Substitutions in a nanobody against an Enterobacteriaceae fimbrial protein

The target is a fimbrial protein from Enterobacteriaceae, possibly a single domain of it. The binder is a 125-residue nanobody, numbered sequentially along its chain rather than by an antibody scheme. All structures and binding effects here were predicted by a model, and none was measured.

Target: MNFGKIPVADFSTTQGTAAAGHKVTKTVQVKCTGMLDENIVYSTFNADPVDSSANMMKVLGNDDVGIMIYDKWDRMVKVTGGKMDMDMGVNNGGAETNSLTFSAAPASATGARPQPGTFEAYATITLEITN

Starting nanobody: QVQLVESGGGLVQAGGSLRLSCAASGRSIKRYIMGWFRQAPGKEREFVAAITRIDGTTYYADSVKGRFTISRDNAKNTVYLQMNSLKPEDTAVYYCAAMDDGSGDLITPSSYAYWGQGTQVTVSS

Predicted complex (target, then binder):
Amino acid sequence: MNFGKIPVADFSTTQGTAAAGHKVTKTVQVKCTGMLDENIVYSTFNADPVDSSANMMKVLGNDDVGIMIYDKWDRMVKVTGGKMDMDMGVNNGGAETNSLTFSAAPASATGARPQPGTFEAYATITLEITN
Amino acid sequence: QVQLVESGGGLVQAGGSLRLSCAASGRSIKRYIMGWFRQAPGKEREFVAAITRIDGTTYYADSVKGRFTISRDNAKNTVYLQMNSLKPEDTAVYYCAAMDDGSGDLITPSSYAYWGQGTQVTVSS
């Protein structure tokens, strides 16, 4: 997932407000087998949060930049174990293609506009099947 | 092939409360996103509330936030809508709906594959 170049002026001076026009959406398909009709597949998002907010992940290389995560309904996702609903496909003999759609957007972590430079961040998305 | 039957509607004075129930049969509601919609005479069916299938996250129309609460009891295969501080503009037929694939958006009626027959709520001033 790549934001490309982001003008510093596109960052809000309001902490946690997404930089205008820089939200990126990703859809990932997952093939599941052995699914029962009552099984639900969902996702859990984990990353290192900024000190002041469980809704924003830290980046490497800039203390003023964070990344907000949104589900397919454009709701904020906690980056410390937040759950995301999946688009569940048809169960065909226990086989099911499910998909996860989420968005990420850079934002000010501190309310300051960040200094120019590169940043990157890492997260783990865990898929879970439950009854 | 889930069948939905709403109950609990009626006549109530403004400021009053009602609790709607949606009993499901044929399939467990556990795997469905469940929603409530309403339709006043001469108007389009509008979104009221939804509850997700994973951890019960809830979504509400702005007009009902803070007054209405959607909940689900998977063991009873039932969805509820607790309606408090009722206003005359809440007068409508209320419908329970189920979405099985999650690919649609929560507020659009066509995203929901299964519907009840509706229950009338009338709020007098």

The site spans target strand residues I40–Y42, K83, E96 and T101, along with loop residues L36–N39, K72, W73, R75, D85–G89, N91 and N131. The starting nanobody could not be placed on the target with confidence.

Design 1. T57S, in CDR2, made predicted binding stronger. The nanobody now had a credible pose, with S57 at the edge of target R75. Serine keeps threonine's hydroxyl and drops its methyl, which may have eased the local fit, but so faint a contact does not explain the gain. This became the best design so far.

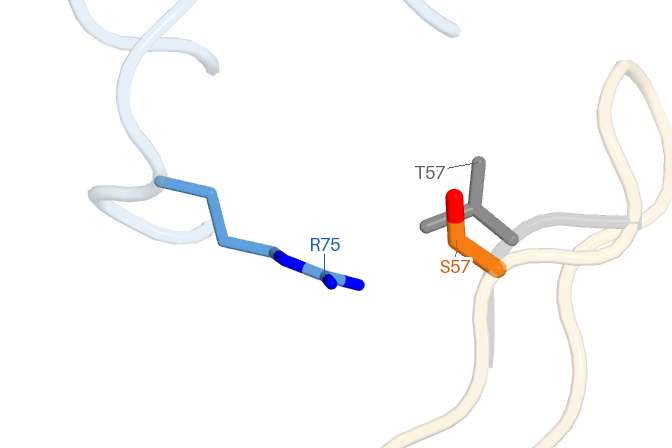
T57S beside target R75, with the old side chain gray, the new one orange and target residues blue, as in all close-ups. Each close-up shows one of several predicted models, with close polar atoms joined by dashes; the text counts only contacts that most of the models share.

Design 2. T52D/Y59E/D100E left predicted binding about the same. In CDR2, T52 had rested against target W73, whereas D52 formed a salt bridge with target R75. E59 lay against R75 as Y59 had, and CDR3 position 100 still only grazed target M88. Binder R53 gained packing on target D85, while binder I54 lost it on M84. The gains and losses may have cancelled, and the substitutions were not kept.

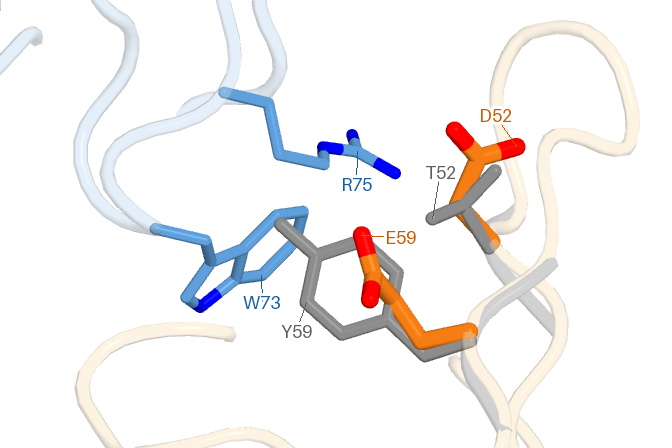
Y59E and T52D with target W73 and R75.

Design 3. R31N/Y59I/S103N underperformed the best design so far by a wide margin in silico. R31, in CDR1, had formed a salt bridge with target E96, hydrogen-bonded to the backbone of N39 and G89, and leaned on M88. Y59 had lain against target R75, and S103 in CDR3 had brushed D87. The variant had no reliable pose. Asparagine lacks arginine's reach and charge, so R31N is a plausible cause, though it was not isolated.

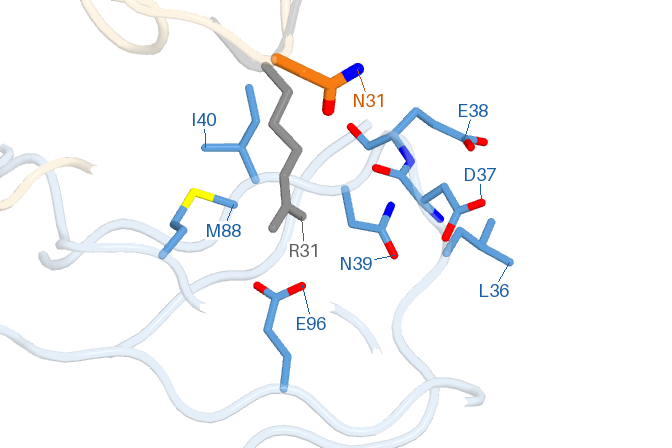
R31N, laid onto the earlier design's pose, with target L36–I40, M88 and E96.

Design 4. With D101W, in CDR3, predicted binding was much weaker. D101 had shared a backbone-to-backbone hydrogen bond with target M88, and the variant could no longer be placed confidently. That bond needs no particular side chain, so the large indole may have crowded the interface or reshaped the loop.

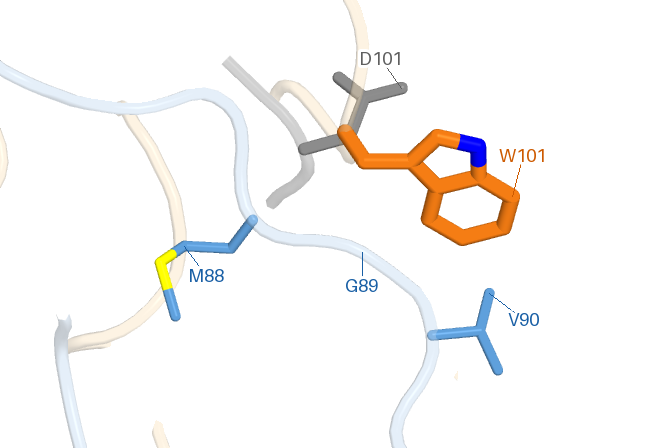
D101W with target M88, G89 and V90.

Design 5. R53D, in CDR2, also weakened predicted binding sharply. R53 had made a salt bridge with target D85, a hydrogen bond to the M86 backbone and a packing contact with M88, despite the nearby positive charge of K72. No dependable pose remained. Aspartate probably fell short of those partners while bringing a negative charge toward D85.

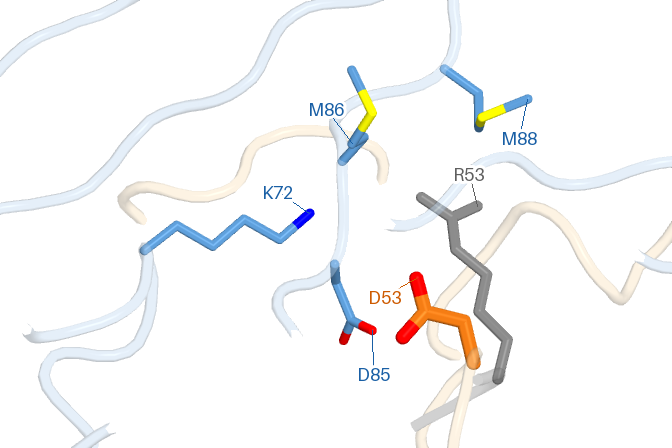
R53D with target K72, D85, M86 and M88.

Design 6. R31L/I54A/G102S underperformed in silico, and its placement was uncertain. Leucine cannot supply R31's salt bridge to target E96 or its side-chain hydrogen bonds. Alanine offers much less surface than I54, which had nestled from CDR2 against target Y42, K83, M84 and D85. G102, in CDR3, had hydrogen-bonded through its backbone to target K72. Any of the three could have contributed.

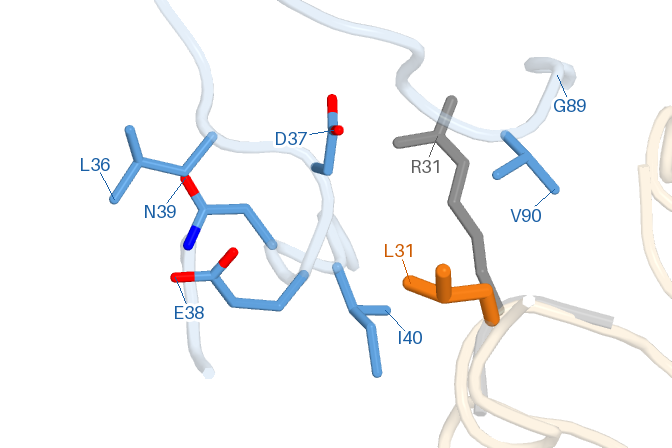
R31L with target L36–I40, G89 and V90.

Design 7. R31E/I54D/G102A gave far weaker predicted binding and no trustworthy pose. It reversed the charge that had paired with target E96 and put an acid where I54 had packed beside target D85. Repulsion at both places is a reasonable guess. Alanine may also have restricted the glycine backbone that had bonded to target K72, but these effects cannot be separated.

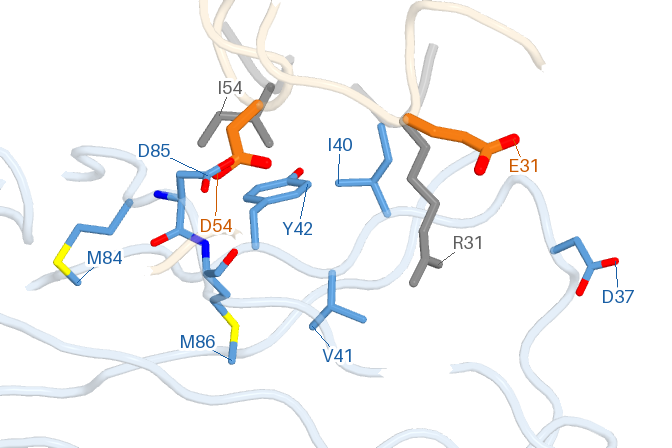
R31E and I54D, laid onto the earlier design's pose, with target D37, I40–Y42 and M84–M86.

Design 8. K30D/G102Y/L106V underperformed badly in silico. K30, in CDR1, had only skimmed target I40 and N131, G102 had bonded to K72, and L106 in CDR3 had sat against W73. The model found no convincing placement for the variant. Tyrosine may have been too bulky and valine too short, although neither was tested alone.

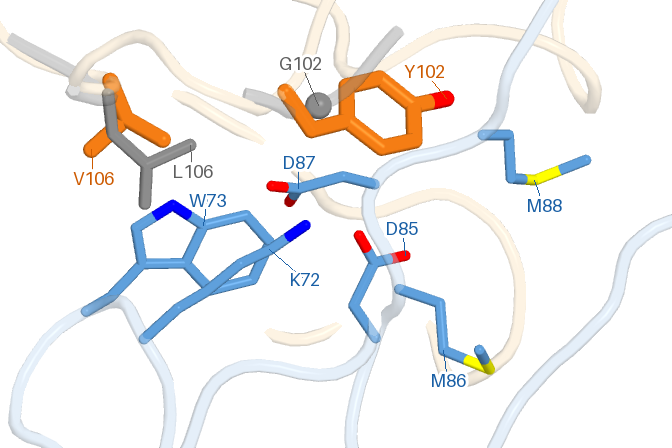
G102Y and L106V, laid onto the earlier design's pose, with target K72, W73 and D85–M88.

Design 9. For L106I, predicted binding was weaker. Leucine had packed against target W73, and with isoleucine the pose became uncertain. The two are equal in size and similarly hydrophobic, but isoleucine branches closer to the backbone. This suggests that shape mattered at position 106.

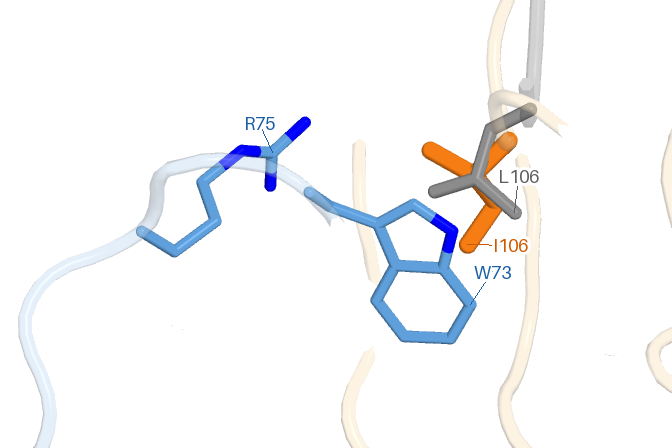
L106I with target W73 and R75.

Design 10. R53L led to a large drop in predicted binding, leaving no reliable pose. Leucine could in principle lie against target M88, but it can neither pair with D85 nor donate a side-chain hydrogen bond to the M86 backbone. Since it brings no negative charge, losing arginine's contacts appears costly even without repulsion.

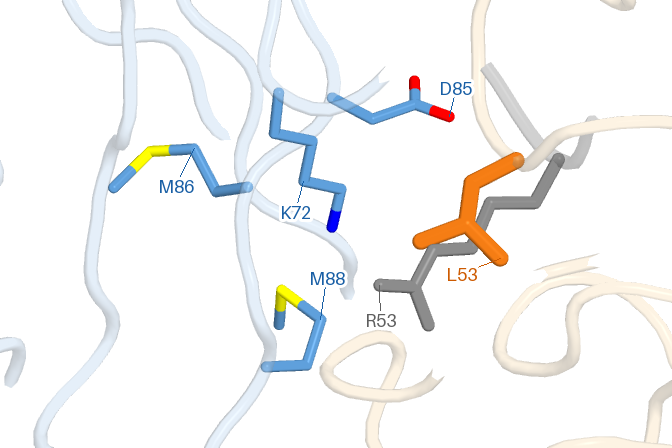
R53L with target K72, D85, M86 and M88.

Design 11. D101F fell far below the best design so far in silico. The pose containing the backbone hydrogen bond to target M88 was no longer supported. Phenylalanine thus behaved like tryptophan, which suggests that position 101 had little room for an aromatic ring.

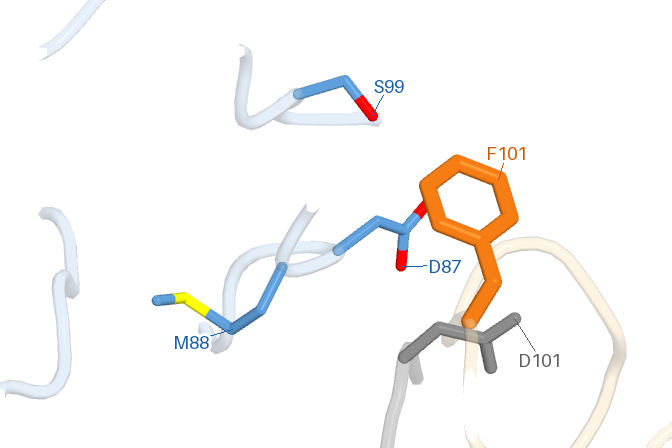
D101F with target D87, M88 and S99.

Design 12. K30H/D101S/S103T made predicted binding weaker, although the pose held. H30 pressed more fully against target I40 and N131 than lysine had, and added a hydrogen bond to the N131 backbone. S101 kept the backbone bond to target M88, and T103 brushed D87 as serine had. These contacts do not explain the decline, and the substitutions were dropped.

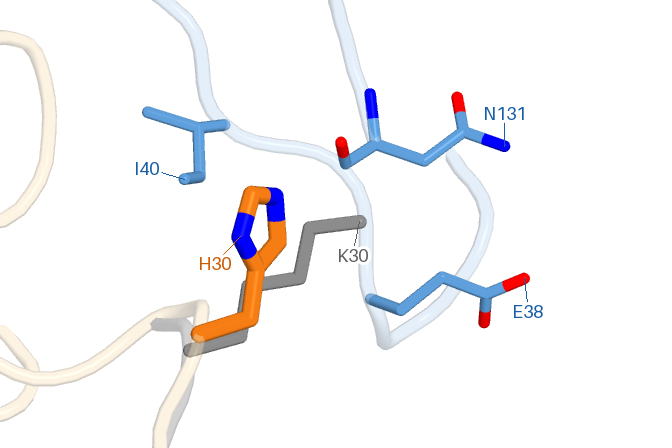
K30H with target E38, I40 and N131.

Design 13. Predicted binding was far weaker with R53K/G104D/L106F, and the model could not settle on a pose. Lysine keeps the charge that had paired with target D85 but has fewer hydrogen-bond donors than arginine. In CDR3, G104 had grazed target W73 and L106 had packed against it, and both became larger. With three substitutions together, lysine's own effect remains unknown.

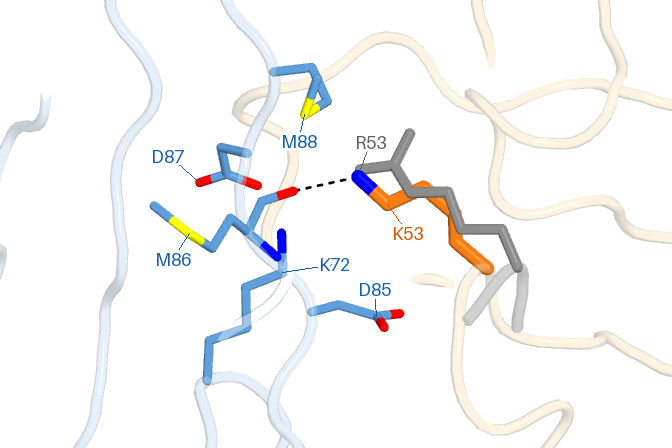
R53K with target K72 and D85–M88.

Design 14. I33V/G104R/T108S outperformed the best design so far in silico. Where G104 had only skimmed target W73, R104 formed a salt bridge with D87, hydrogen-bonded to T101 and lay along K72 despite their like charges. V33, in CDR1, kept isoleucine's contact with W73, and CDR3 position 108 had no steady partner before or after. Binder R31 gained a hydrogen bond to the target D37 backbone, and binder M99 settled against W73. On the other side, T52 lost its packing on target W73 and I54 on M84, while D101 lost its backbone-to-backbone bond with M88 and came near the like charge of D87. R104 is the likeliest source of the gain, but it was not isolated. All three substitutions were carried forward.

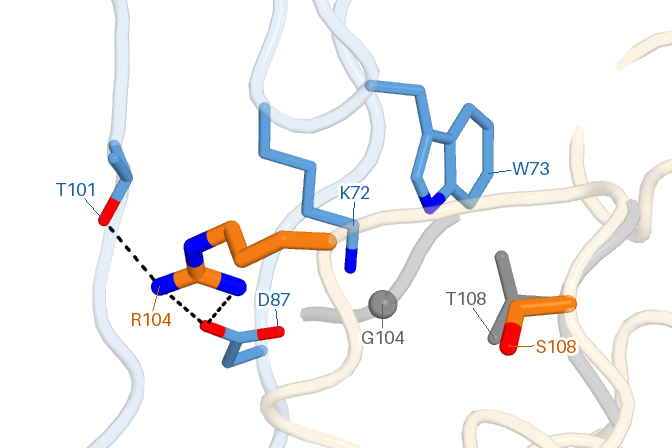
G104R and T108S with target K72, W73, D87 and T101, the old binder laid onto the new pose.

Design 15. T52L/M99L/D101A strengthened predicted binding further. L52 packed against target W73, which threonine had by then only grazed, and L99 in CDR3 kept methionine's contact with that ring. A101 gave up aspartate's packing and hydrogen bond at target M88, but removed the negative charge beside D87. Binder S28 gained a backbone hydrogen bond to target D37, and K30 gained one to the E38 backbone along with packing on I40. Binder R53 was no longer close to target K72, and Y59 stopped packing on R75. Better coverage of W73 and less repulsion may both have helped. All three substitutions were kept.

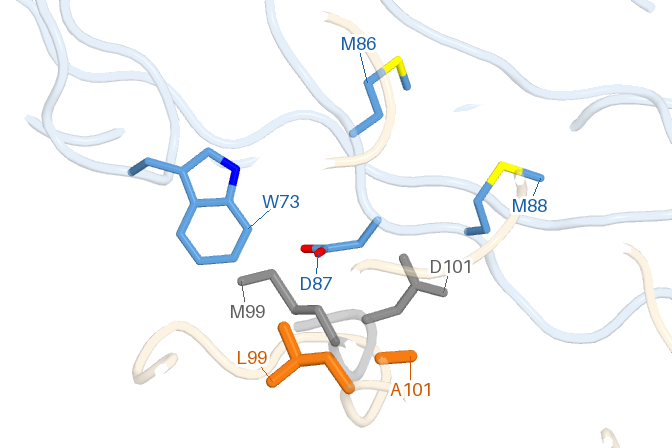
D101A and M99L with target W73 and M86–M88.

Design 15 was the best overall, carrying I33V/T52L/T57S/M99L/D101A/G104R/T108S. It far outperformed the starting nanobody in silico, although its predicted interface was only moderately confident.

Final nanobody: QVQLVESGGGLVQAGGSLRLSCAASGRSIKRYVMGWFRQAPGKEREFVAAILRIDGSTYYADSVKGRFTISRDNAKNTVYLQMNSLKPEDTAVYYCAALDAGSRDLISPSSYAYWGQGTQVTVSS

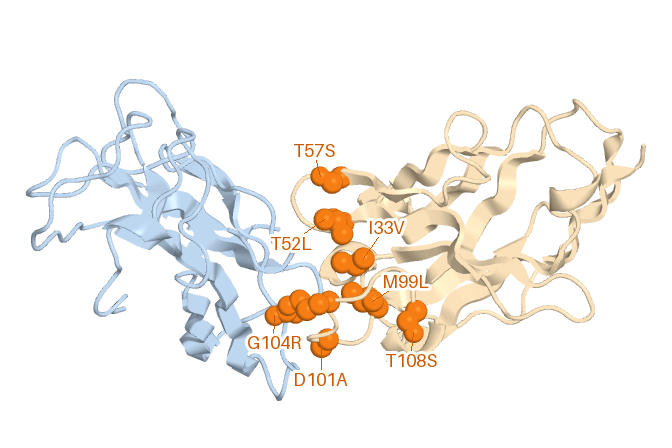
The final complex, with the target pale blue, the binder pale orange and side chains that differ from the start as orange spheres.

For this target, the predictions favor arginines facing its acidic residues: binder R31 with target E96, R53 with D85, and R104 with D87. Each also made hydrogen bonds, and R53 has the firmest support because two single substitutions there were very costly. They also favor aliphatic side chains around target W73, supplied by binder V33, L52, L99 and L106, with I54 against target Y42, K83 and D85. At the margins, binder S28 and K30 hydrogen-bonded to target D37, E38 and N131, while D55 and S57 gave target R75 an acid and a hydroxyl.

The predictions argue against aspartate or leucine at binder position 53, aromatics at 101, where alanine was accommodated, and isoleucine at 106. Replacing R31, I54 or G102 also looks risky, though those substitutions were only tried in combinations.